A nanobody against the ribosomal processing cysteine protease Prp

The starting design was a nanobody modelled against the strands and neighbouring helices of Prp from Oscillospiraceae. Structures and binding changes alike came from a computational model of predicted interfaces, not from measurement.

Target: MTNIKIYRDKNKNIVKAEFDGHALFSNENDIVCAALSAVSYLTANGIENVAKVNIGYETGDGYLYFVLPRDIDEDKRKKANVLLESMYLFLTDLQKQYSDCISISDLEV

Starting nanobody: EVQLVESGGGLVQPGGSLRLSCAASGFDLDLFKTSWVRQAPGKGLEWVSYIGLYRGITNYADSVKGRFTISRDNSKNTLYLQMNSLRAEDTASYYCARSDGFNPGNVVWGQGTLVTVSS

Structure prediction before any mutation:
Amino acid sequence: MTNIKIYRDKNKNIVKAEFDGHALFSNENDIVCAALSAVSYLTANGIENVAKVNIGYETGDGYLYFVLPRDIDEDKRKKANVLLESMYLFLTDLQKQYSDCISISDLEV
Amino acid sequence: EVQLVESGGGLVQPGGSLRLSCAASGFDLDLFKTSWVRQAPGKGLEWVSYIGLYRGITNYADSVKGRFTISRDNSKNTLYLQMNSLRAEDTASYYCARSDGFNPGNVVWGQGTLVTVSS
Repeated sequence: MTNIKIYRDKNKNIVKAEFDGHALFSNENDIVCAALSAVSYLTANGIENVAKVNIGYETGDGYLYFVLPRDIDEDKRKKANVLLESMYLFLTDLQKQYSDCISISDLEV
Repeated sequence: EVQLVESGGGLVQPGGSLRLSCAASGFDLDLFKTSWVRQAPGKGLEWVSYIGLYRGITNYADSVKGRFTISRDNSKNTLYLQMNSLRAEDTASYYCARSDGFNPGNVVWGQGTLVTVSS
């Protein structure tokens, strides 16, 4: 089970994401682990290198985590939001296919 | 302007304690992995400790484990290193450093603070 927490500010912007659980490193769920890792890195790398927003990013044993800066100019915020909402749609679609493997929580900061 | 400024170094006897501070400006510490690195006279750089992003996970070099404690106060944007049971071999210039998850070679360094452990 991978537990995904998506944090939004009061304007509904995604500002932080946590991916935590066994499935990130399990051989039995290689497809799910690969999909979660790929979309997470694609999104974070896009924010860093395409939207030019310095993203806090960290991976470790059983987790992947990223967080956006508090001060992002409006144009860069818009670009980052496109990437983040695209990620969110993918995650919800993947969760529908693998509901026994993925849990998504929407939280407010 | 991105800056790191260390303070708290000085002369201390073996077995003593010091607390180093690293004040950050121009960025938020909680968005970056932050570290202490030291350089003994005539030696290369030695990684000492880091504190990560997720849940504040910390790690230490074996040479300091159990004696040094890294911490971060996000409200003051300051990184700390509490150094206890100091030994002569801990004598070094101590630097704080900020590293970037996607650009690991893009490290921001402070100017350093000298710690001398001597009788």

Residues are numbered sequentially along each chain, not by an antibody scheme. In the binder's CDR1, Asp28 and Asp30 paired with target Arg70, and Leu31 lay against target Val67 and Pro69. In CDR2, Leu53 and Tyr54 made backbone hydrogen bonds to target Glu58, while Arg55 paired with target Asp20. From CDR3, Phe102 reached the helical surface. Each mutant was built on the best design so far, called the template, which was kept unless bettered.

D28N/L53Y/F102H altered the partner of target Arg70, the leucine over target Gly56, Tyr57, Glu58 and Tyr65, and the phenylalanine among target Tyr41, Ala44, Asn45, Glu48, Ile55 and Tyr57. The binder bearing it was predicted to engage the target much less tightly than the template. It could not be placed reliably, and with every loop changed, no single mutation could be blamed.

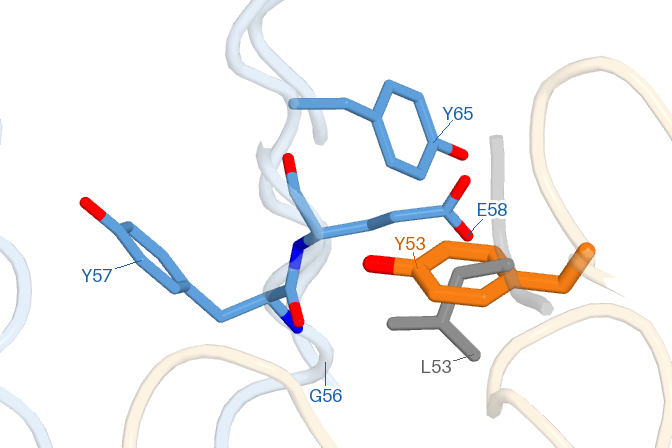
L53Y beside target Gly56, Tyr57, Glu58 and Tyr65, with the old side chain gray, the new one orange and target residues blue. These views use one predicted model apiece and draw its polar contacts as dashes; only those that persist from model to model count as bonds in the text.

L31E/G101I/F102H replaced the leucine on target Val67 and Pro69, a glycine grazing target Tyr57, and again Phe102. The computed effect on binding was a large reduction. No dependable binding mode emerged, perhaps because two hydrophobic contacts had been handed to polar side chains.

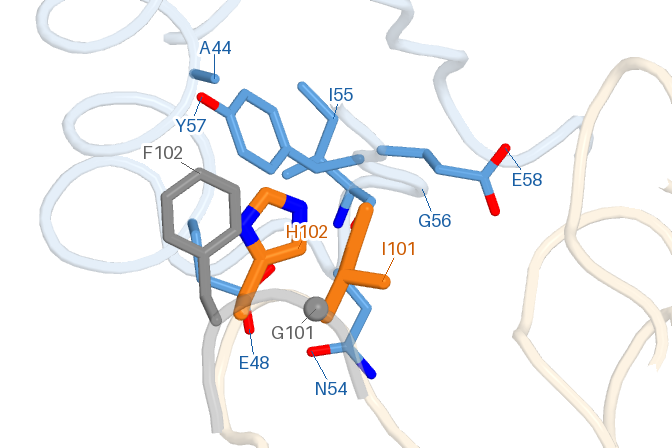
F102H and G101I, overlaid on the earlier pose, near target Ala44, Glu48 and Tyr57.

D30E/L53V/F102L lengthened an acid paired with target Arg70 and trimmed the residues on the target's strands and helix. Relative to the template, it left the predicted association about the same. Glu30 kept the salt bridge, Val53 kept the backbone bond, and Leu102 still met target Tyr41, Ala44, Glu48 and Tyr57. Conserved chemistry probably explained the tolerance, although the bonds from binder Tyr54 and Arg55 to target Asp20 disappeared.

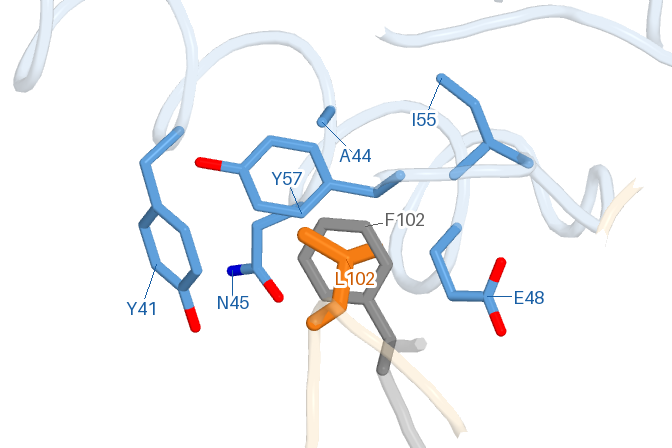
F102L among target Tyr41, Ala44, Glu48 and Tyr57.

L31D/Y54W changed the leucine on target Val67 and Pro69, and the tyrosine that lay against target Glu18, Tyr63 and Tyr65 and bonded to Asp20. This mutant was expected to bind less avidly than the template. Its position was uncertain; either a charge on a nonpolar patch or the bulky indole could have been responsible.

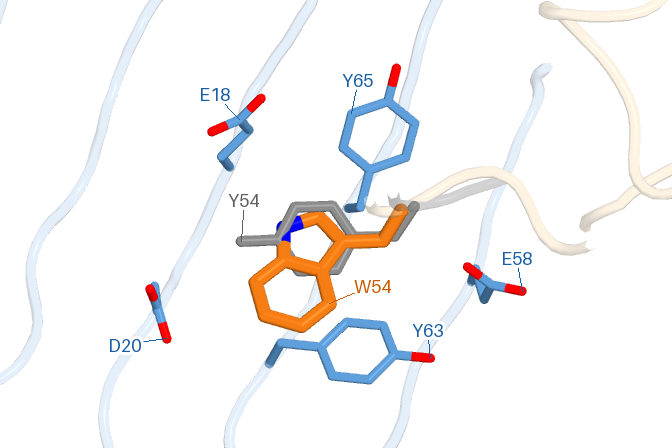
Y54W near target Glu18, Asp20, Tyr63 and Tyr65.

N103R replaced an asparagine that only brushed target Glu48. In this variant, the modelled bond with the target was about as strong as in the template. Arg103 formed a salt bridge with target Glu48 and a hydrogen bond to Asn49, but binder Asp28 lost its bridge to target Arg70, possibly cancelling the gain.

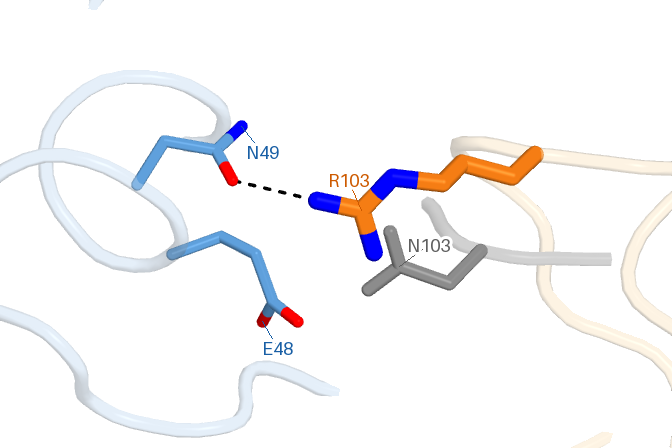
N103R with target Glu48 and Asn49.

D28L/L53R removed an acid paired with target Arg70 and the leucine covering target Gly56 and Tyr65. The substitutions sharply reduced predicted affinity. The model found no trustworthy arrangement, plausibly because a long, charged arginine suited the leucine's close-fitting site poorly.

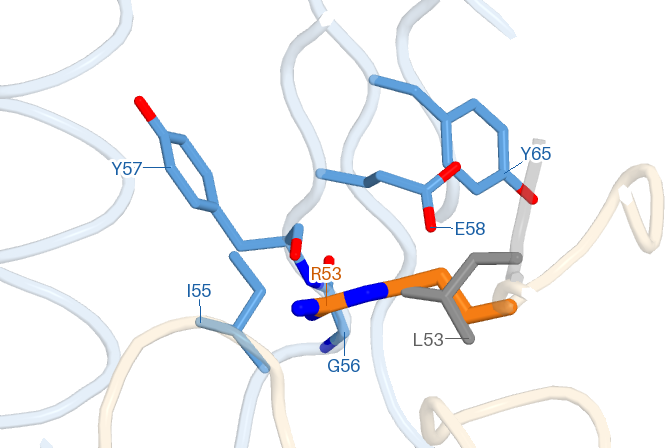
L53R, overlaid on the earlier pose, near target Gly56, Tyr57, Glu58 and Tyr65.

D28W/F32Y replaced the same partner of target Arg70 and a phenylalanine with no lasting target contact. The binder bearing it was predicted to engage the target more tightly, and became the template. Trp28 hydrogen-bonded to target Asp71, and Tyr32 just reached target Asn54. Both added a donor on an aromatic ring, which may have suited these polar loops, but their contributions were not separated.

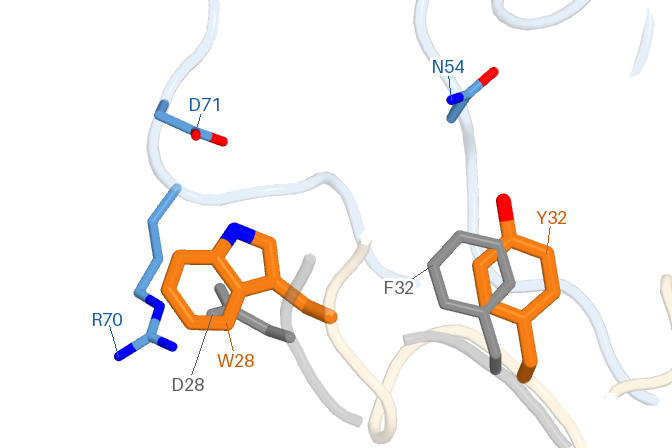
D28W and F32Y with target Asn54, Arg70 and Asp71.

G52Y/Y54H/N103G altered residues skimming target Glu58 and Glu48, along with the tyrosine bonded to target Asp20. The computed effect, judged against the new template, was a reduction in binding. Tyr52 rested on target Glu58, His54 kept Tyr63 and Tyr65 but lost Glu18 and Asp20, and Gly103 made no lasting contact. Binder Arg55 gained a bridge to target Glu18, and the contacts did not single out a cause.

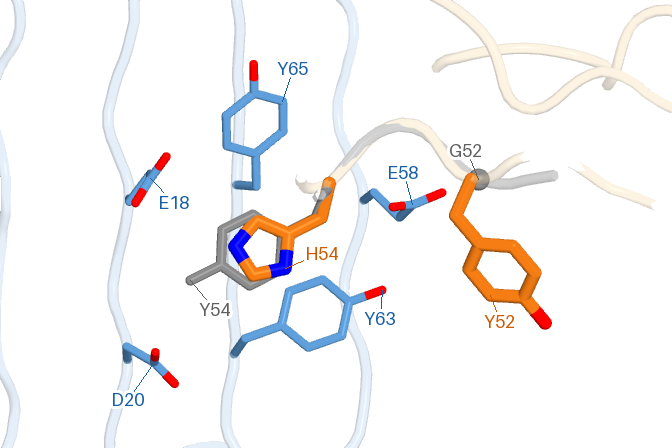
Y54H and G52Y near target Glu18, Asp20, Glu58, Tyr63 and Tyr65.

L53I exchanged the leucine over target Gly56, Tyr57, Glu58 and Tyr65 for its isomer. It did not appreciably alter the predicted association. Ile53 retained those contacts and the backbone bond, suggesting that branching mattered little here. Binder Tyr54 lost its hydrogen bond to target Asp20 without evident cost.

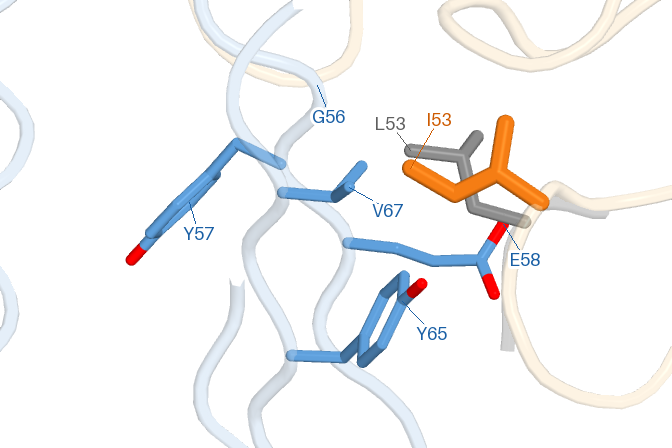
L53I against target Gly56, Tyr57, Glu58 and Tyr65.

W28E/L31F/Y54I replaced the tryptophan bonded to target Asp71, the leucine on target Gly56, Val67 and Pro69, and the tyrosine against target Tyr63 and Tyr65. The mutant was expected to bind far less avidly than the template. It had no well-defined placement. Glu28 might have been repelled by target Asp71, or Phe31 might have crowded its site.

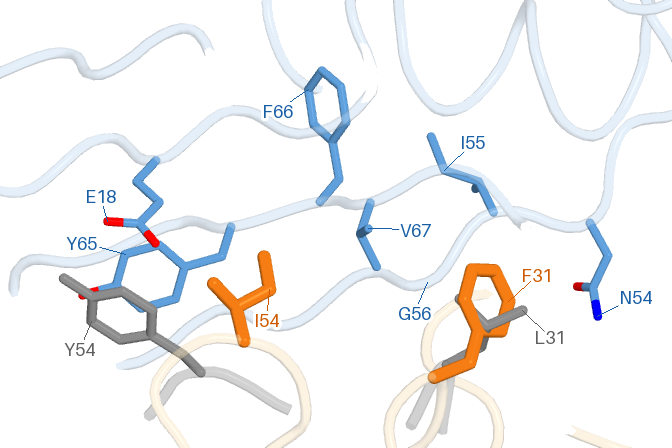
L31F and Y54I near target Glu18, Gly56, Tyr65 and Val67.

D30L/Y32D/G101A changed residues that, in this template, only grazed target Val67, Asn54 and Tyr57, respectively. The modelled bond with the target was much weaker, and no reliable complex emerged. Such light contacts did not explain the loss, which may have reflected altered loop shapes.

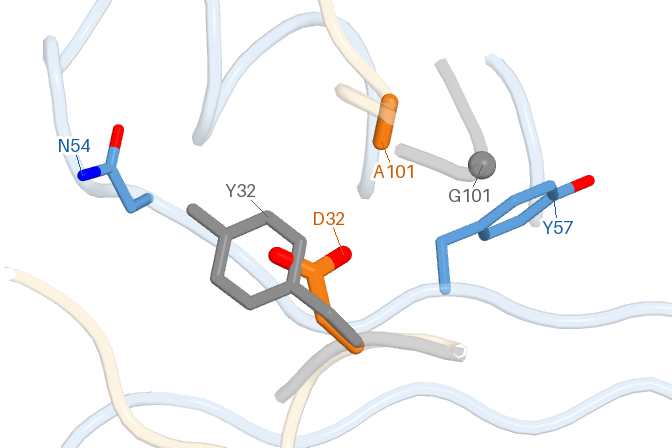
G101A and Y32D, overlaid on the earlier pose, near target Asn54 and Tyr57.

R55L removed an arginine paired with target Asp20 and close to the like charge of target Lys5. This lone substitution greatly reduced predicted affinity and left the binder's position unresolved. Leucine presumably suited these charged surroundings poorly. The lost salt bridge was probably not the whole reason, since D30E/L53V/F102L had shed it without penalty.

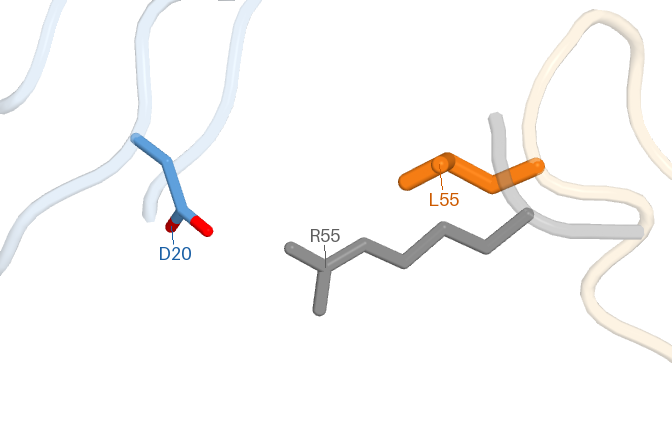
R55L, overlaid on the earlier pose, near target Asp20.

G52D/L53F/I57L altered the glycine near target Glu58, the leucine across the strands, and an isoleucine on target Tyr63. The binder bearing it was predicted to engage the target less tightly than the template. Asp52 sat against target Glu58, Phe53 met Val67 instead of Tyr65, and Leu57 lost contact. Binder Tyr54 also left target Tyr63. Repulsion between the acids and rearranged packing were both plausible causes.

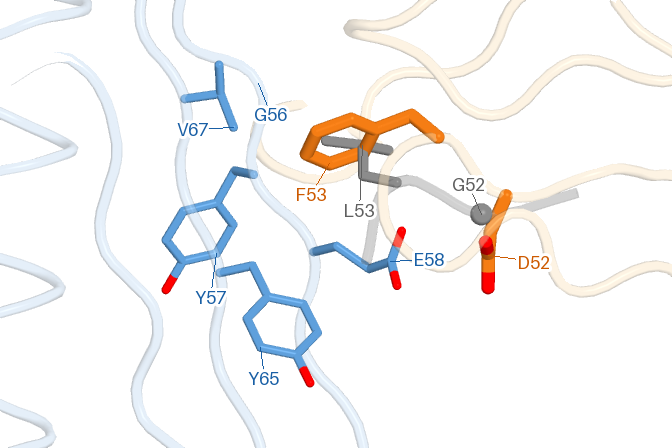
L53F and G52D with target Gly56, Tyr57, Glu58, Tyr65 and Val67.

G52A/Y54I/F102L changed that glycine, the tyrosine touching target Glu18, Asp20, Tyr63 and Tyr65, and the phenylalanine on the helix. The computed effect on binding was roughly neutral. Ala52 scarcely reached target Glu58, Ile54 kept the backbone bond and both target tyrosines, and Leu102 held much of the helical site. Neither binder ring appeared essential, so Y54I alone was unlikely to explain the loss in W28E/L31F/Y54I.

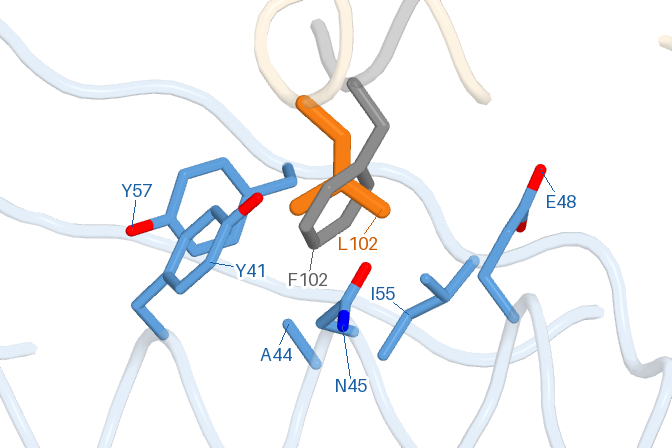
F102L against target Tyr41, Ala44, Glu48 and Tyr57.

G52F put a ring where glycine had skimmed target Glu58. It strengthened the predicted association and was carried forward. Phe52 lay against target Glu58, probably filling unused space. Binder Asp100 no longer sat close to the like charge of target Glu48, which may also have helped, while the bond from binder Tyr54 to target Asp20 again lapsed.

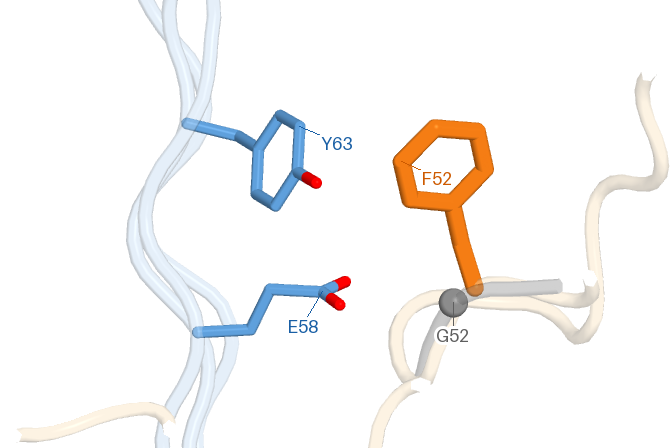
G52F beside target Glu58 and Tyr63.

F27Y/Y32W/F102K replaced a phenylalanine lacking stable target contact, a tyrosine now hydrogen-bonded to target Asn54, and the phenylalanine on the helix. The mutant was expected to bind far less avidly than the template. It could not be positioned with confidence. Despite nearby target Glu48, lysine may have been a poor match for the largely nonpolar site, though the CDR1 mutations could also have contributed.

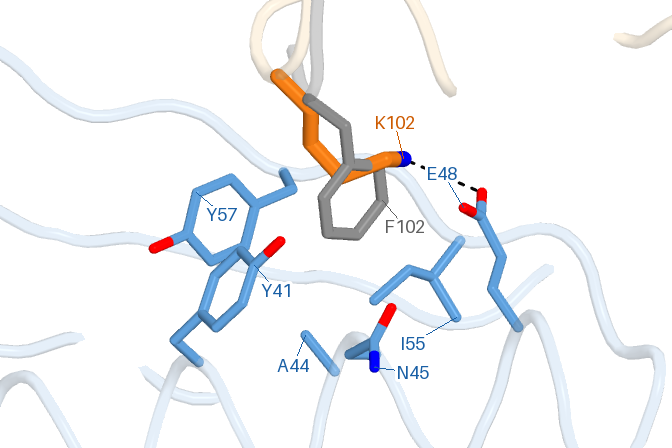
F102K near target Tyr41, Ala44, Glu48 and Tyr57.

D30E/F52R/F102L changed an acid again paired with target Arg70, the ring on target Glu58, and Phe102 at the helix. The modelled bond with the target was stronger, and this mutant became the template. Glu30 kept the bridge, Leu102 kept the helical contacts, and Arg52 lay along target Glu58 and Tyr63, hydrogen-bonding to the latter. D30E and F102L had appeared in neutral mutants, making arginine's longer reach an attractive but unisolated explanation.

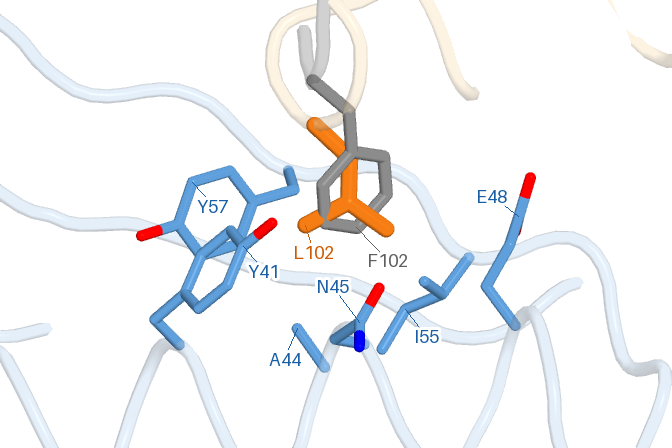
F102L among target Tyr41, Ala44, Asn45, Glu48 and Tyr57.

L31H/K33R/L102V altered the leucine on target Asn54, Gly56, Val67 and Pro69, a lysine brushing target Glu58, and the leucine at the helix. The substitutions markedly reduced predicted affinity. His31 retained only target Val67, Val102 no longer reached Tyr41, and Arg33 added nothing. Binder Trp28 also left target Asp71. Thinner packing at both ends of the interface was the likely cause.

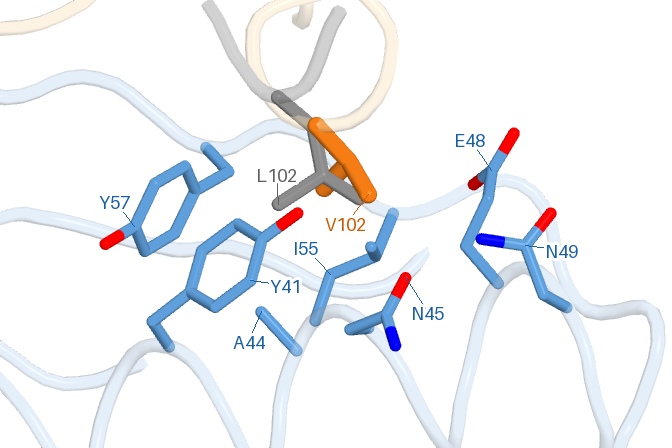
L102V near target Tyr41, Ala44, Asn45, Glu48 and Tyr57.

Y54V/L102Y replaced the tyrosine on target Glu18, Tyr63 and Tyr65, and the leucine reaching target Tyr41 and Ala44. The binder bearing it was predicted to engage the target much less tightly than the template. Val54 kept both target tyrosines and the backbone bond. Tyr102 hydrogen-bonded to target Asn45 but lost Tyr41 and Ala44, suggesting that its hydroxyl fitted poorly there. A new bridge from binder Arg52 to target Glu58 did not compensate.

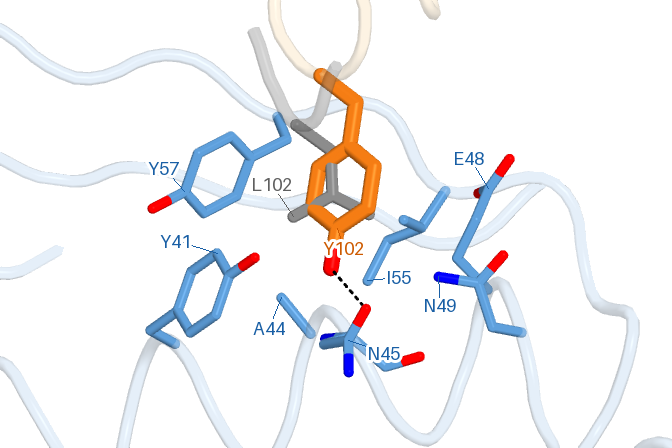
L102Y near target Tyr41, Ala44, Asn45, Glu48 and Tyr57.

The best design overall carried D28W/D30E/F32Y/G52R/F102L. It was predicted to bind far better than the starting nanobody, through a confidently modelled interface.

Final nanobody: EVQLVESGGGLVQPGGSLRLSCAASGFWLELYKTSWVRQAPGKGLEWVSYIRLYRGITNYADSVKGRFTISRDNSKNTLYLQMNSLRAEDTASYYCARSDGLNPGNVVWGQGTLVTVSS

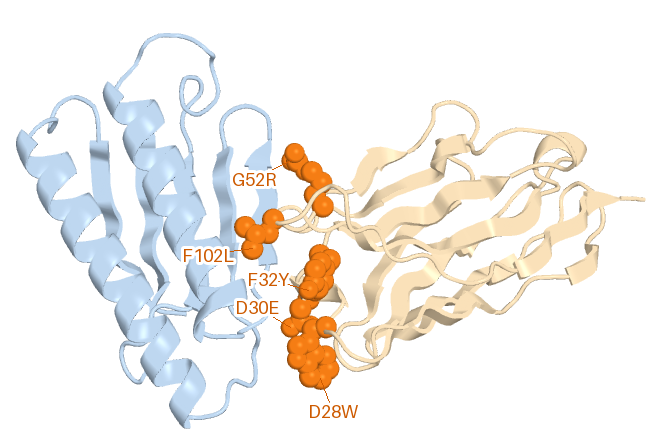
The final complex, with the target pale blue, the binder pale orange and side chains differing from the start as orange spheres.

The predictions favored a binder with nonpolar contacts at the helix and across the strands: leucine or phenylalanine at 102 against target Tyr41, Ala44 and Tyr57, leucine at 31 over target Val67 and Pro69, and an aliphatic residue at 53. Binder positions 53 and 54 held target Glu58 through their backbones, with tyrosine or isoleucine at 54 covering target Tyr63 and Tyr65. Position 52 benefited from phenylalanine or, in combination, arginine. The favored CDR1 combined Trp28, Tyr32 and an acid at 30 facing target Arg70.

The clearest mutation to avoid was R55L, although Arg55 was not among the final design's main contacts. More tentatively, since they came with other mutations, the predictions disfavored replacing Leu31, placing polar groups or valine at 102, putting an aromatic ring or arginine at 53, and setting an acid at 52 beside target Glu58. An added salt bridge did not by itself ensure better predicted binding.